How can one binder cover a surface where greasy and charged side chains lie side by side? Burying the former is favorable, but the latter are costly to strip of water unless they find a partner. That is the problem at this site, a helix and neighboring strands in a thiamine-binding protein domain-containing protein from Pichia kudriavzevii. Everything said here about structure and binding comes from computed predictions, not measurements.

Target sequence, possibly a single domain: MRINFRANRQITIAINTALIIGHFHPKRNTRMHCLADVAITPIGPIDSIEKALELAKPLLEASGQEYVIHDGGFTIDAEWKDAMTLVGQIHEHLHKSGFVRVHSDMRVGTRTDKAQTMQDKINVVEKKLKQ

Starting nanobody: QVQLQESGGGLVQAGGSLRLSCAASGSTSGLHLMGWYRQAPGKQRELVAVIYLVKLFYADSVKGRFTISRDNAKNTVYLQMDSLRPEDTAVYYCNAEDLFRPDIEYWGQGTQVTVSS

Computed backbone of the complex, before any changes:
Amino acid sequence: MRINFRANRQITIAINTALIIGHFHPKRNTRMHCLADVAITPIGPIDSIEKALELAKPLLEASGQEYVIHDGGFTIDAEWKDAMTLVGQIHEHLHKSGFVRVHSDMRVGTRTDKAQTMQDKINVVEKKLKQ
Amino acid sequence: QVQLQESGGGLVQAGGSLRLSCAASGSTSGLHLMGWYRQAPGKQRELVAVIYLVKLFYADSVKGRFTISRDNAKNTVYLQMDSLRPEDTAVYYCNAEDLFRPDIEYWGQGTQVTVSS
């Protein structure tokens, strides 16, 4: 097997710039809030979304995050890393509970120009109801 | 693409009841906000009732008289209208909104509700 190294000044500069930034400009902890809608499906001969959600609920509750369980999955209102960690923990728990395959379809939204929480949408709805 | 089709409107006496239905078809996954608006002649369209995720919301003018519900197996949202009044007379529109894209709204054609005294 031949390893073909193509030295490129642009690549070398980019690597050095990333290392310099990492050492000289520590980032402030900027948490990225997200809304994550997760459609979770166990796959196998005995599939039960209801059972999967029952097993997920204690983890959602214990997380301290805002969430809603609905008929196809759950929606998490949390910091990005916390939401993704929680989804991973739920998958692991389902596997430990006997589901050999678990599939999640996720839509995840973030924005930086204003808040995008479940409570913000509730507030918009309530405002519309009052005119 | 999502299409919304209302049904169940008509003429009813004051104090009567009607049940509106809104059948959704097409790419209906992710529609976590669905509801009913109404527009009386010469007035602005106003929000009447909403299902957001699992939460139900009502305008004060219909609270206690109208009930919104959803049958996800049929992709259908209902508005049960009881104790109807002449001021409830309007065209009723079904509305759906994507959870992340509020700039993408779906509207039905409307169904007429007429409440006579």

Residues are numbered sequentially along each chain, not by an antibody scheme. Mutations are always in the nanobody, and each mutant is compared with the parent sequence, the best design up to that point.

## Mutant 1

What does F57->W + Y58->W do in CDR2? It underperforms badly in silico, with no reliable binding pose. In the parent, F57 lies against I122, V125, E126 and L129 of the target helix, while Y58 only grazes L129. Two bulky indoles may not fit there, though neither can be blamed alone.

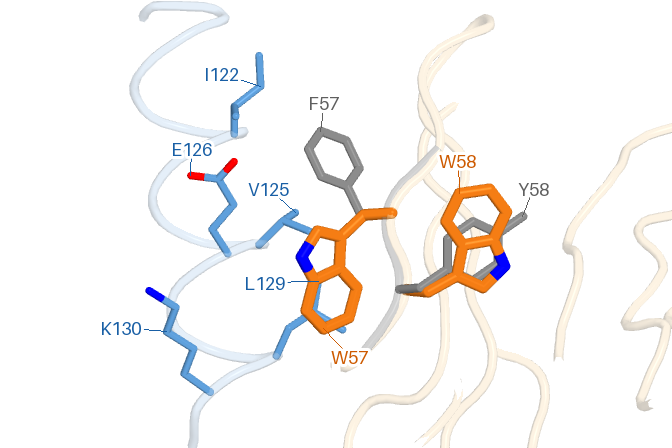
F57->W + Y58->W on the parent's pose near target I122, V125, E126 and L129, with old side chains gray, new ones orange and target residues blue. In every panel, a dashed line is a polar contact in that particular model; the text counts only contacts that most of the models share.

## Mutant 2

How does L33->R + F100->W fare, in CDR1 and CDR3? It falls far below the parent in silico, and its placement is uncertain. L33 normally touches target K121, which arginine could repel. F100 covers target L35, D37, R107, V108 and G109, where a larger ring might be crowded.

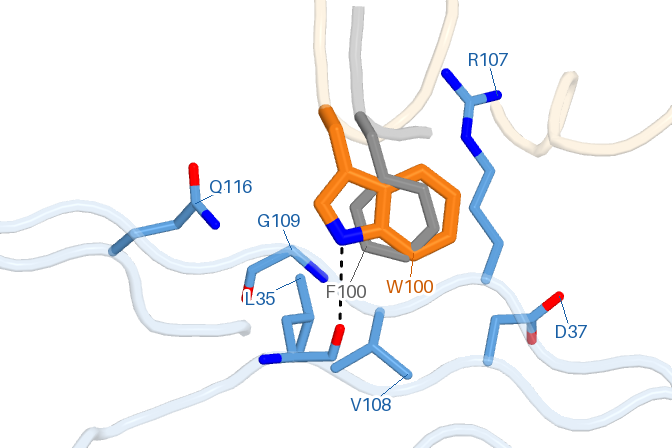
F100->W with target L35, D37 and R107 to G109.

## Mutant 3

What follows from F57->W + D98->E? The mutant underperforms by a wide margin in silico. No dependable pose emerges. Glutamate keeps the charge that D98 pairs with target R107 but changes its reach, and tryptophan again adds bulk against the helix. The two effects cannot be separated.

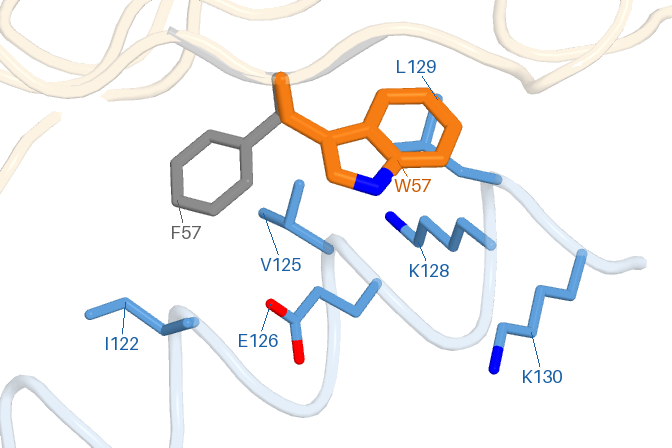
F57->W on the parent's pose beside target I122, V125, E126 and L129.

## Mutant 4

What about Y58->F + A59->L in CDR2? The pair roughly ties with the parent in silico and is not kept. Position 58 still only skims target L129, while L59 makes a fuller contact with it than alanine does. Extra hydrophobic contact at this edge brings no evident net gain.

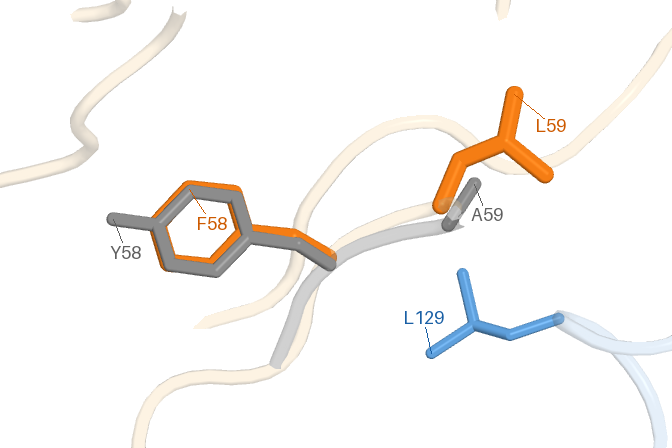
Y58->F + A59->L next to target L129.

## Mutant 5

How does Y58->I + L99->Y compare? In silico it underperforms severely, without a credible pose. The parent's L99 rests on target L35 and D37, where a rigid tyrosine ring may fit poorly. Position 58 hardly meets the target, but a branched residue there could disturb the nanobody's own backbone.

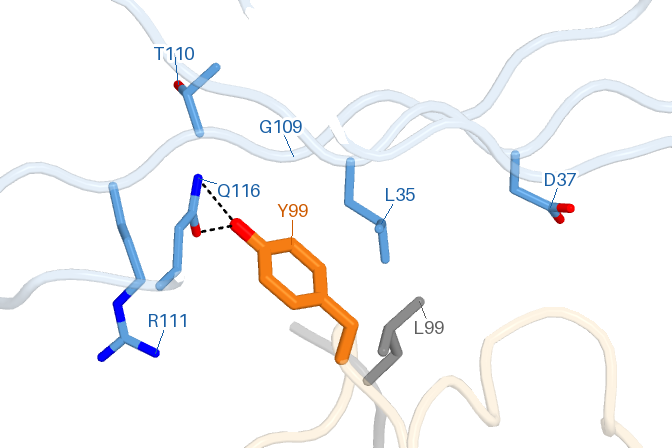
L99->Y near target L35, D37 and G109.

## Mutant 6

What happens with L33->T + L53->V? The mutant greatly underperforms in silico and has no well-defined pose. The original leucines reach target K121 from position 33, and V68 and M118 from position 53. Shorter, beta-branched replacements plausibly leave gaps.

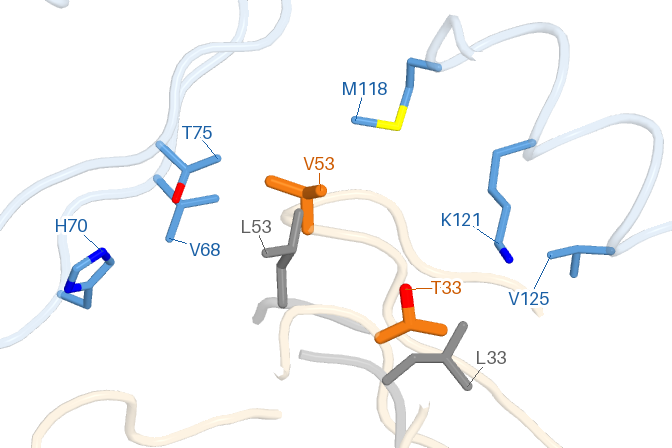
L33->T + L53->V with target V68, M118 and K121.

## Mutant 7

Where does F57->W + F100->T lead? It lands far behind the parent in silico, and the nanobody docks differently. W57 meets target M118 and I122 instead of the stretch from I122 to L129. T100 retains target L35 and R107 but loses D37, V108 and G109. Every W57 mutant so far does poorly, always alongside another mutation.

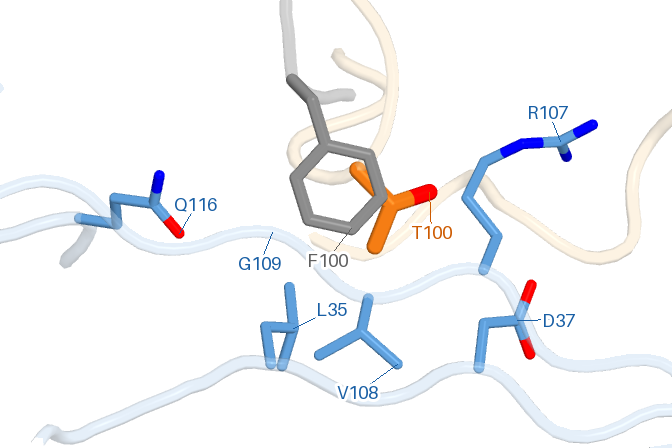
F100->T facing target L35, D37 and R107 to G109.

## Mutant 8

What is the effect of Y58->D + F100->Y? Heavy underperformance in silico, with no trustworthy pose. Aspartate puts a charge near hydrophobic target L129, and tyrosine brings a hydroxyl to the strand patch under F100. Either could carry a cost for shedding water.

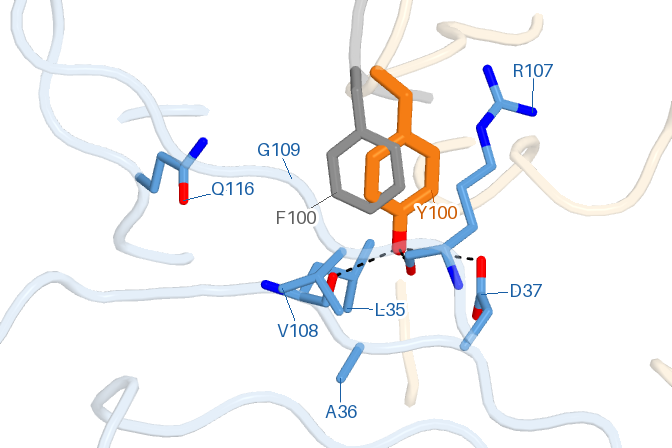
F100->Y by target L35, D37 and R107 to G109.

## Mutant 9

What does F57->M do by itself? It outperforms the parent in silico and becomes the new parent sequence. Whereas phenylalanine spans target I122, V125, E126 and L129, methionine settles on V125 alone. The shrinking contact does not explain the gain, though a slender, flexible side chain may let the surrounding interface seat more comfortably.

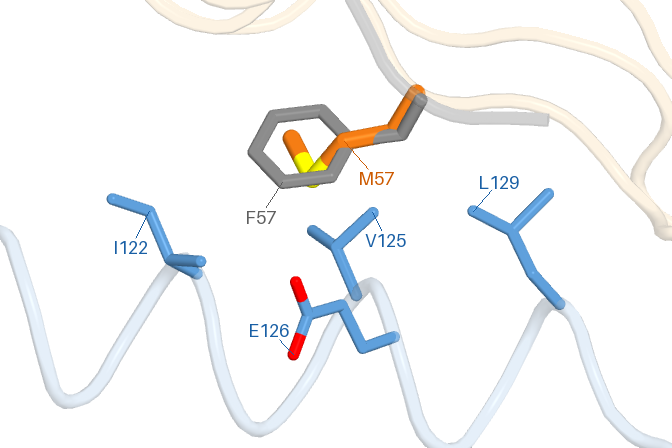
F57->M against target I122, V125, E126 and L129.

## Mutant 10

How does the new parent respond to L53->A + F100->Y? This mutant underperforms sharply in silico and cannot be placed with confidence. Alanine removes most of the side chain that reaches target V68 and M118, probably leaving a cavity. The added hydroxyl near target L35 and R107 may also contribute.

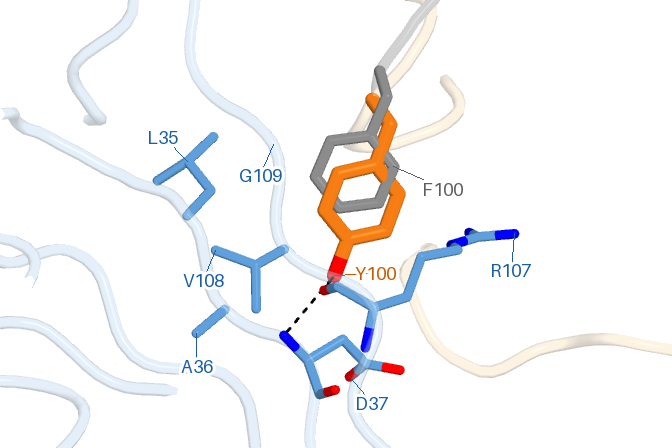
F100->Y near target L35, R107, V108 and G109.

## Mutant 11

What comes of Y58->F + E97->Y? In silico, the pair does far worse than the parent. E97 in CDR3 forms a salt bridge with target K121, which tyrosine merely brushes. L99 also loses target D37, although the S29 backbone gains a hydrogen bond to target R107. Since F58 is tolerated in mutant 4, the lost charge pair is the likelier cause.

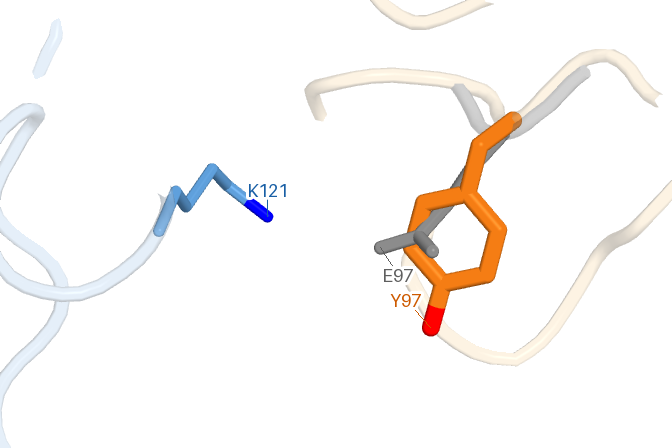
E97->Y beside target K121.

## Mutant 12

How does G30->N + H32->K perform in CDR1? It outperforms in silico, and both mutations pass into the parent sequence. H32, which bonds to target D37 in the starting design, has no stable contact in the M57 background. K32 forms a salt bridge with D37 and leans on target H70. N30 reaches target R107, where glycine only grazes D37. Charge pairing is a plausible benefit, but the credit cannot be divided.

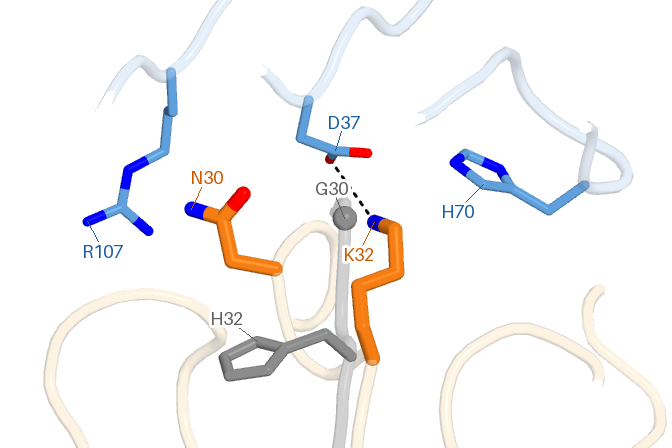
G30->N + H32->K with target D37, H70 and R107.

## Mutant 13

What do L53->I + K55->R bring to CDR2? The result is about level in silico, so the parent stays. I53 adds target H70 and T75 to V68 and M118, and R55 keeps target I122 while pairing with E126. L33 gains target V125, but K32 loses H70 and framework L47 loses K128. These gains and losses may cancel.

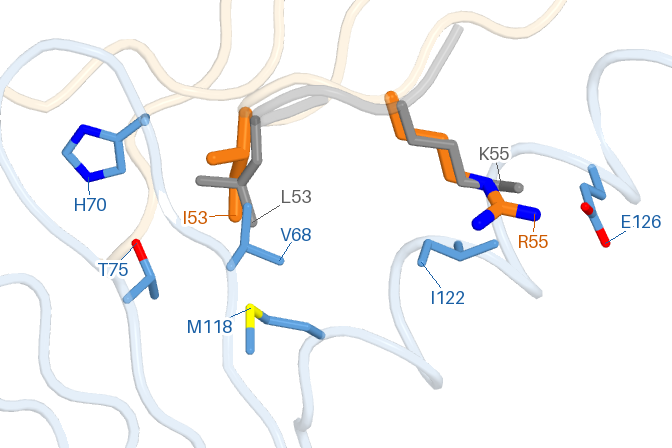
L53->I + K55->R among target V68, H70, T75, M118, I122 and E126.

## Mutant 14

What results from N30->E + F100->Y? The mutant underperforms in silico. E30 forms a salt bridge with target R107 but also approaches the like charge of D37. Y100 keeps the ring's contacts and hydrogen-bonds to the target L35 backbone. Meanwhile K32 loses target H70 and L99 loses D37. Repulsion and looser packing may outweigh the new bonds.

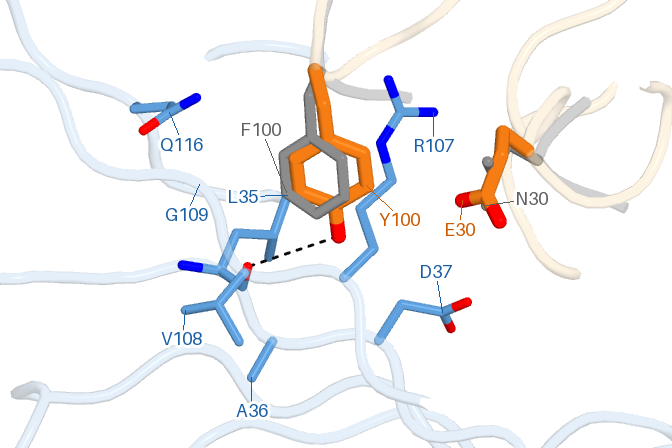
N30->E + F100->Y around target L35, D37 and R107.

## Mutant 15

How does F100->G alone compare? It underperforms the parent in silico. Glycine gives up the ring's broad contact with the target strands and scarcely reaches R107. L99 slips off target L35, and the nanobody's R101 comes near the like-charged R107. This single mutation suggests that the ring both covers the patch and positions its loop.

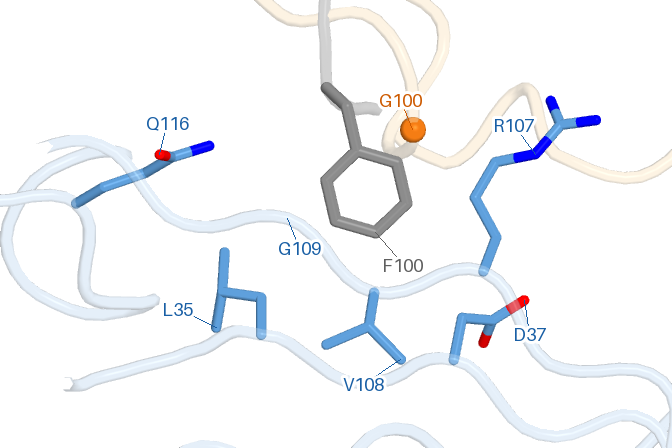
F100->G over target L35, D37 and R107 to G109.

## Mutant 16

What about D103->E + E105->Q in CDR3? Together they outperform the parent in silico and are carried forward. Neither position holds a lasting target contact before or after, so any effect is presumably indirect, through loop shape or charge. S29 gains a hydrogen bond to target R107, and the F100 backbone gains one to Q116. N30 and D98 both let go of R107, and K32 leaves target H70. The contacts do not show why this trade pays.

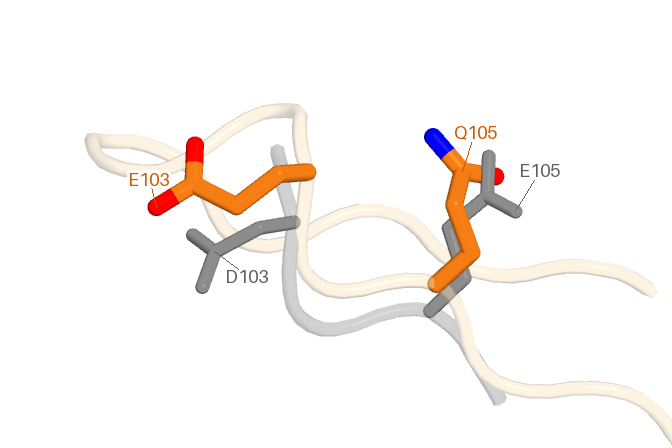
D103->E + E105->Q, with no target residue close enough to draw.

## Mutant 17

What does Y52->I do in CDR2? In silico it underperforms. Tyrosine spans M118, K121 and I122 of the target helix, but isoleucine reaches only K121. The E97 salt bridge disappears, as do the hydrogen bonds from S29 and F100. New contacts from M57 to target I122 and E126, and from N30 to R107, do not compensate. The broad ring appears to steady the wider interface.

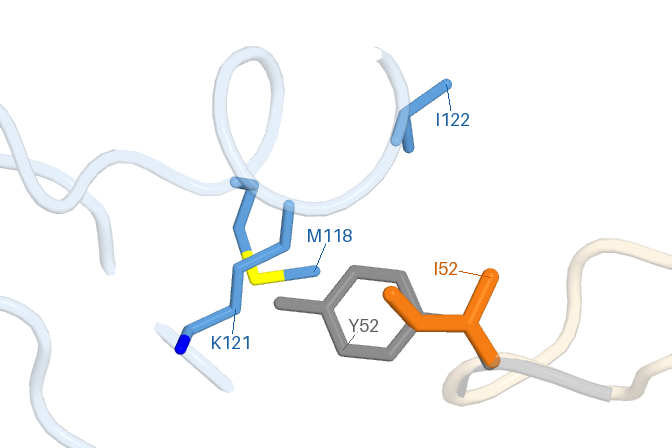
Y52->I against target M118, K121 and I122.

## Mutant 18

How does L33->E + F100->Y turn out? It underperforms markedly in silico. E33 trades leucine's nonpolar contact with target K121 for a salt bridge, but E97 already pairs with that lysine, so the acids may compete. Y100 hydrogen-bonds to the target R107 backbone while losing L35 and the bond to Q116. L53 also loses target T75, and framework N72 its hydrogen bond to D71.

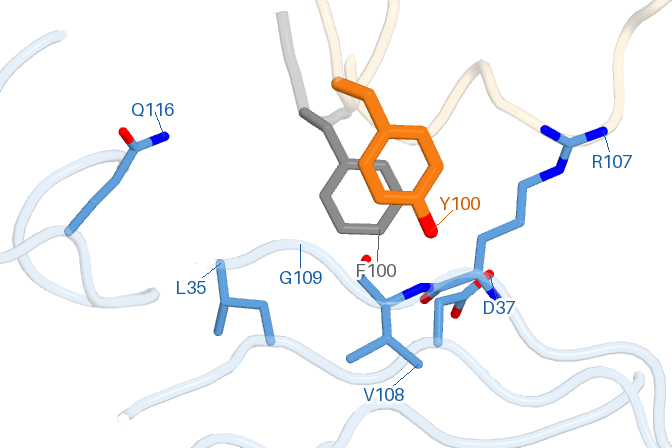
F100->Y with target L35, R107 to G109 and Q116.

## What the target favors

Which design is best overall? Mutant 16, carrying G30->N + H32->K + F57->M + D103->E + E105->Q, far outperforms the starting nanobody in silico and has a confidently predicted interface.

Its sequence: QVQLQESGGGLVQAGGSLRLSCAASGSTSNLKLMGWYRQAPGKQRELVAVIYLVKLMYADSVKGRFTISRDNAKNTVYLQMDSLRPEDTAVYYCNAEDLFRPEIQYWGQGTQVTVSS

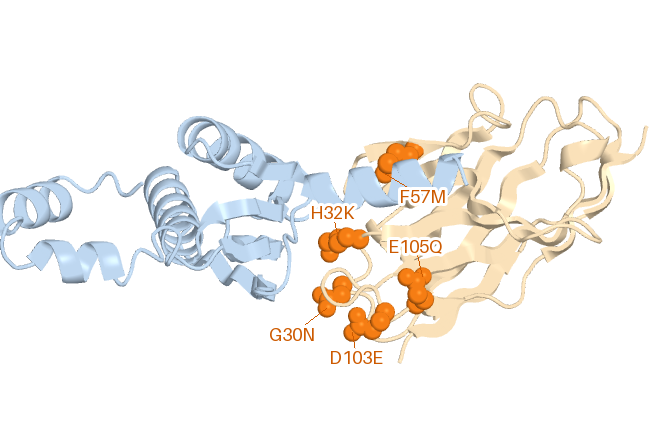
The final complex, with the target pale blue, the nanobody pale orange and mutated side chains as orange spheres.

Along the target helix, the predictions favor a broad aromatic at nanobody position 52, across M118, K121 and I122, and flexible methionine at 57, against V125. L33, L47 and V50 complete that hydrophobic face, and L53 bridges to target V68 and T75, a place where isoleucine also seems acceptable. On the strands, they favor L99 and F100 over target L35 and its neighbors.

The preferred charges are an acid at nanobody position 97 for target K121 and a lysine at 32 for target D37. Target R107 can be served by a neutral hydrogen bond from S29.

The predictions argue against losing the rings at 52 and 100. Less certainly, because these mutations only come in pairs, they disfavor tryptophan at 57, tryptophan or tyrosine at 100, tyrosine at 97 or 99, shorter side chains at 53, polar or charged ones at 33, and an acid at 30 near target D37. Added contacts and salt bridges are no guarantee of better predicted binding, since they can come at the expense of the fit elsewhere.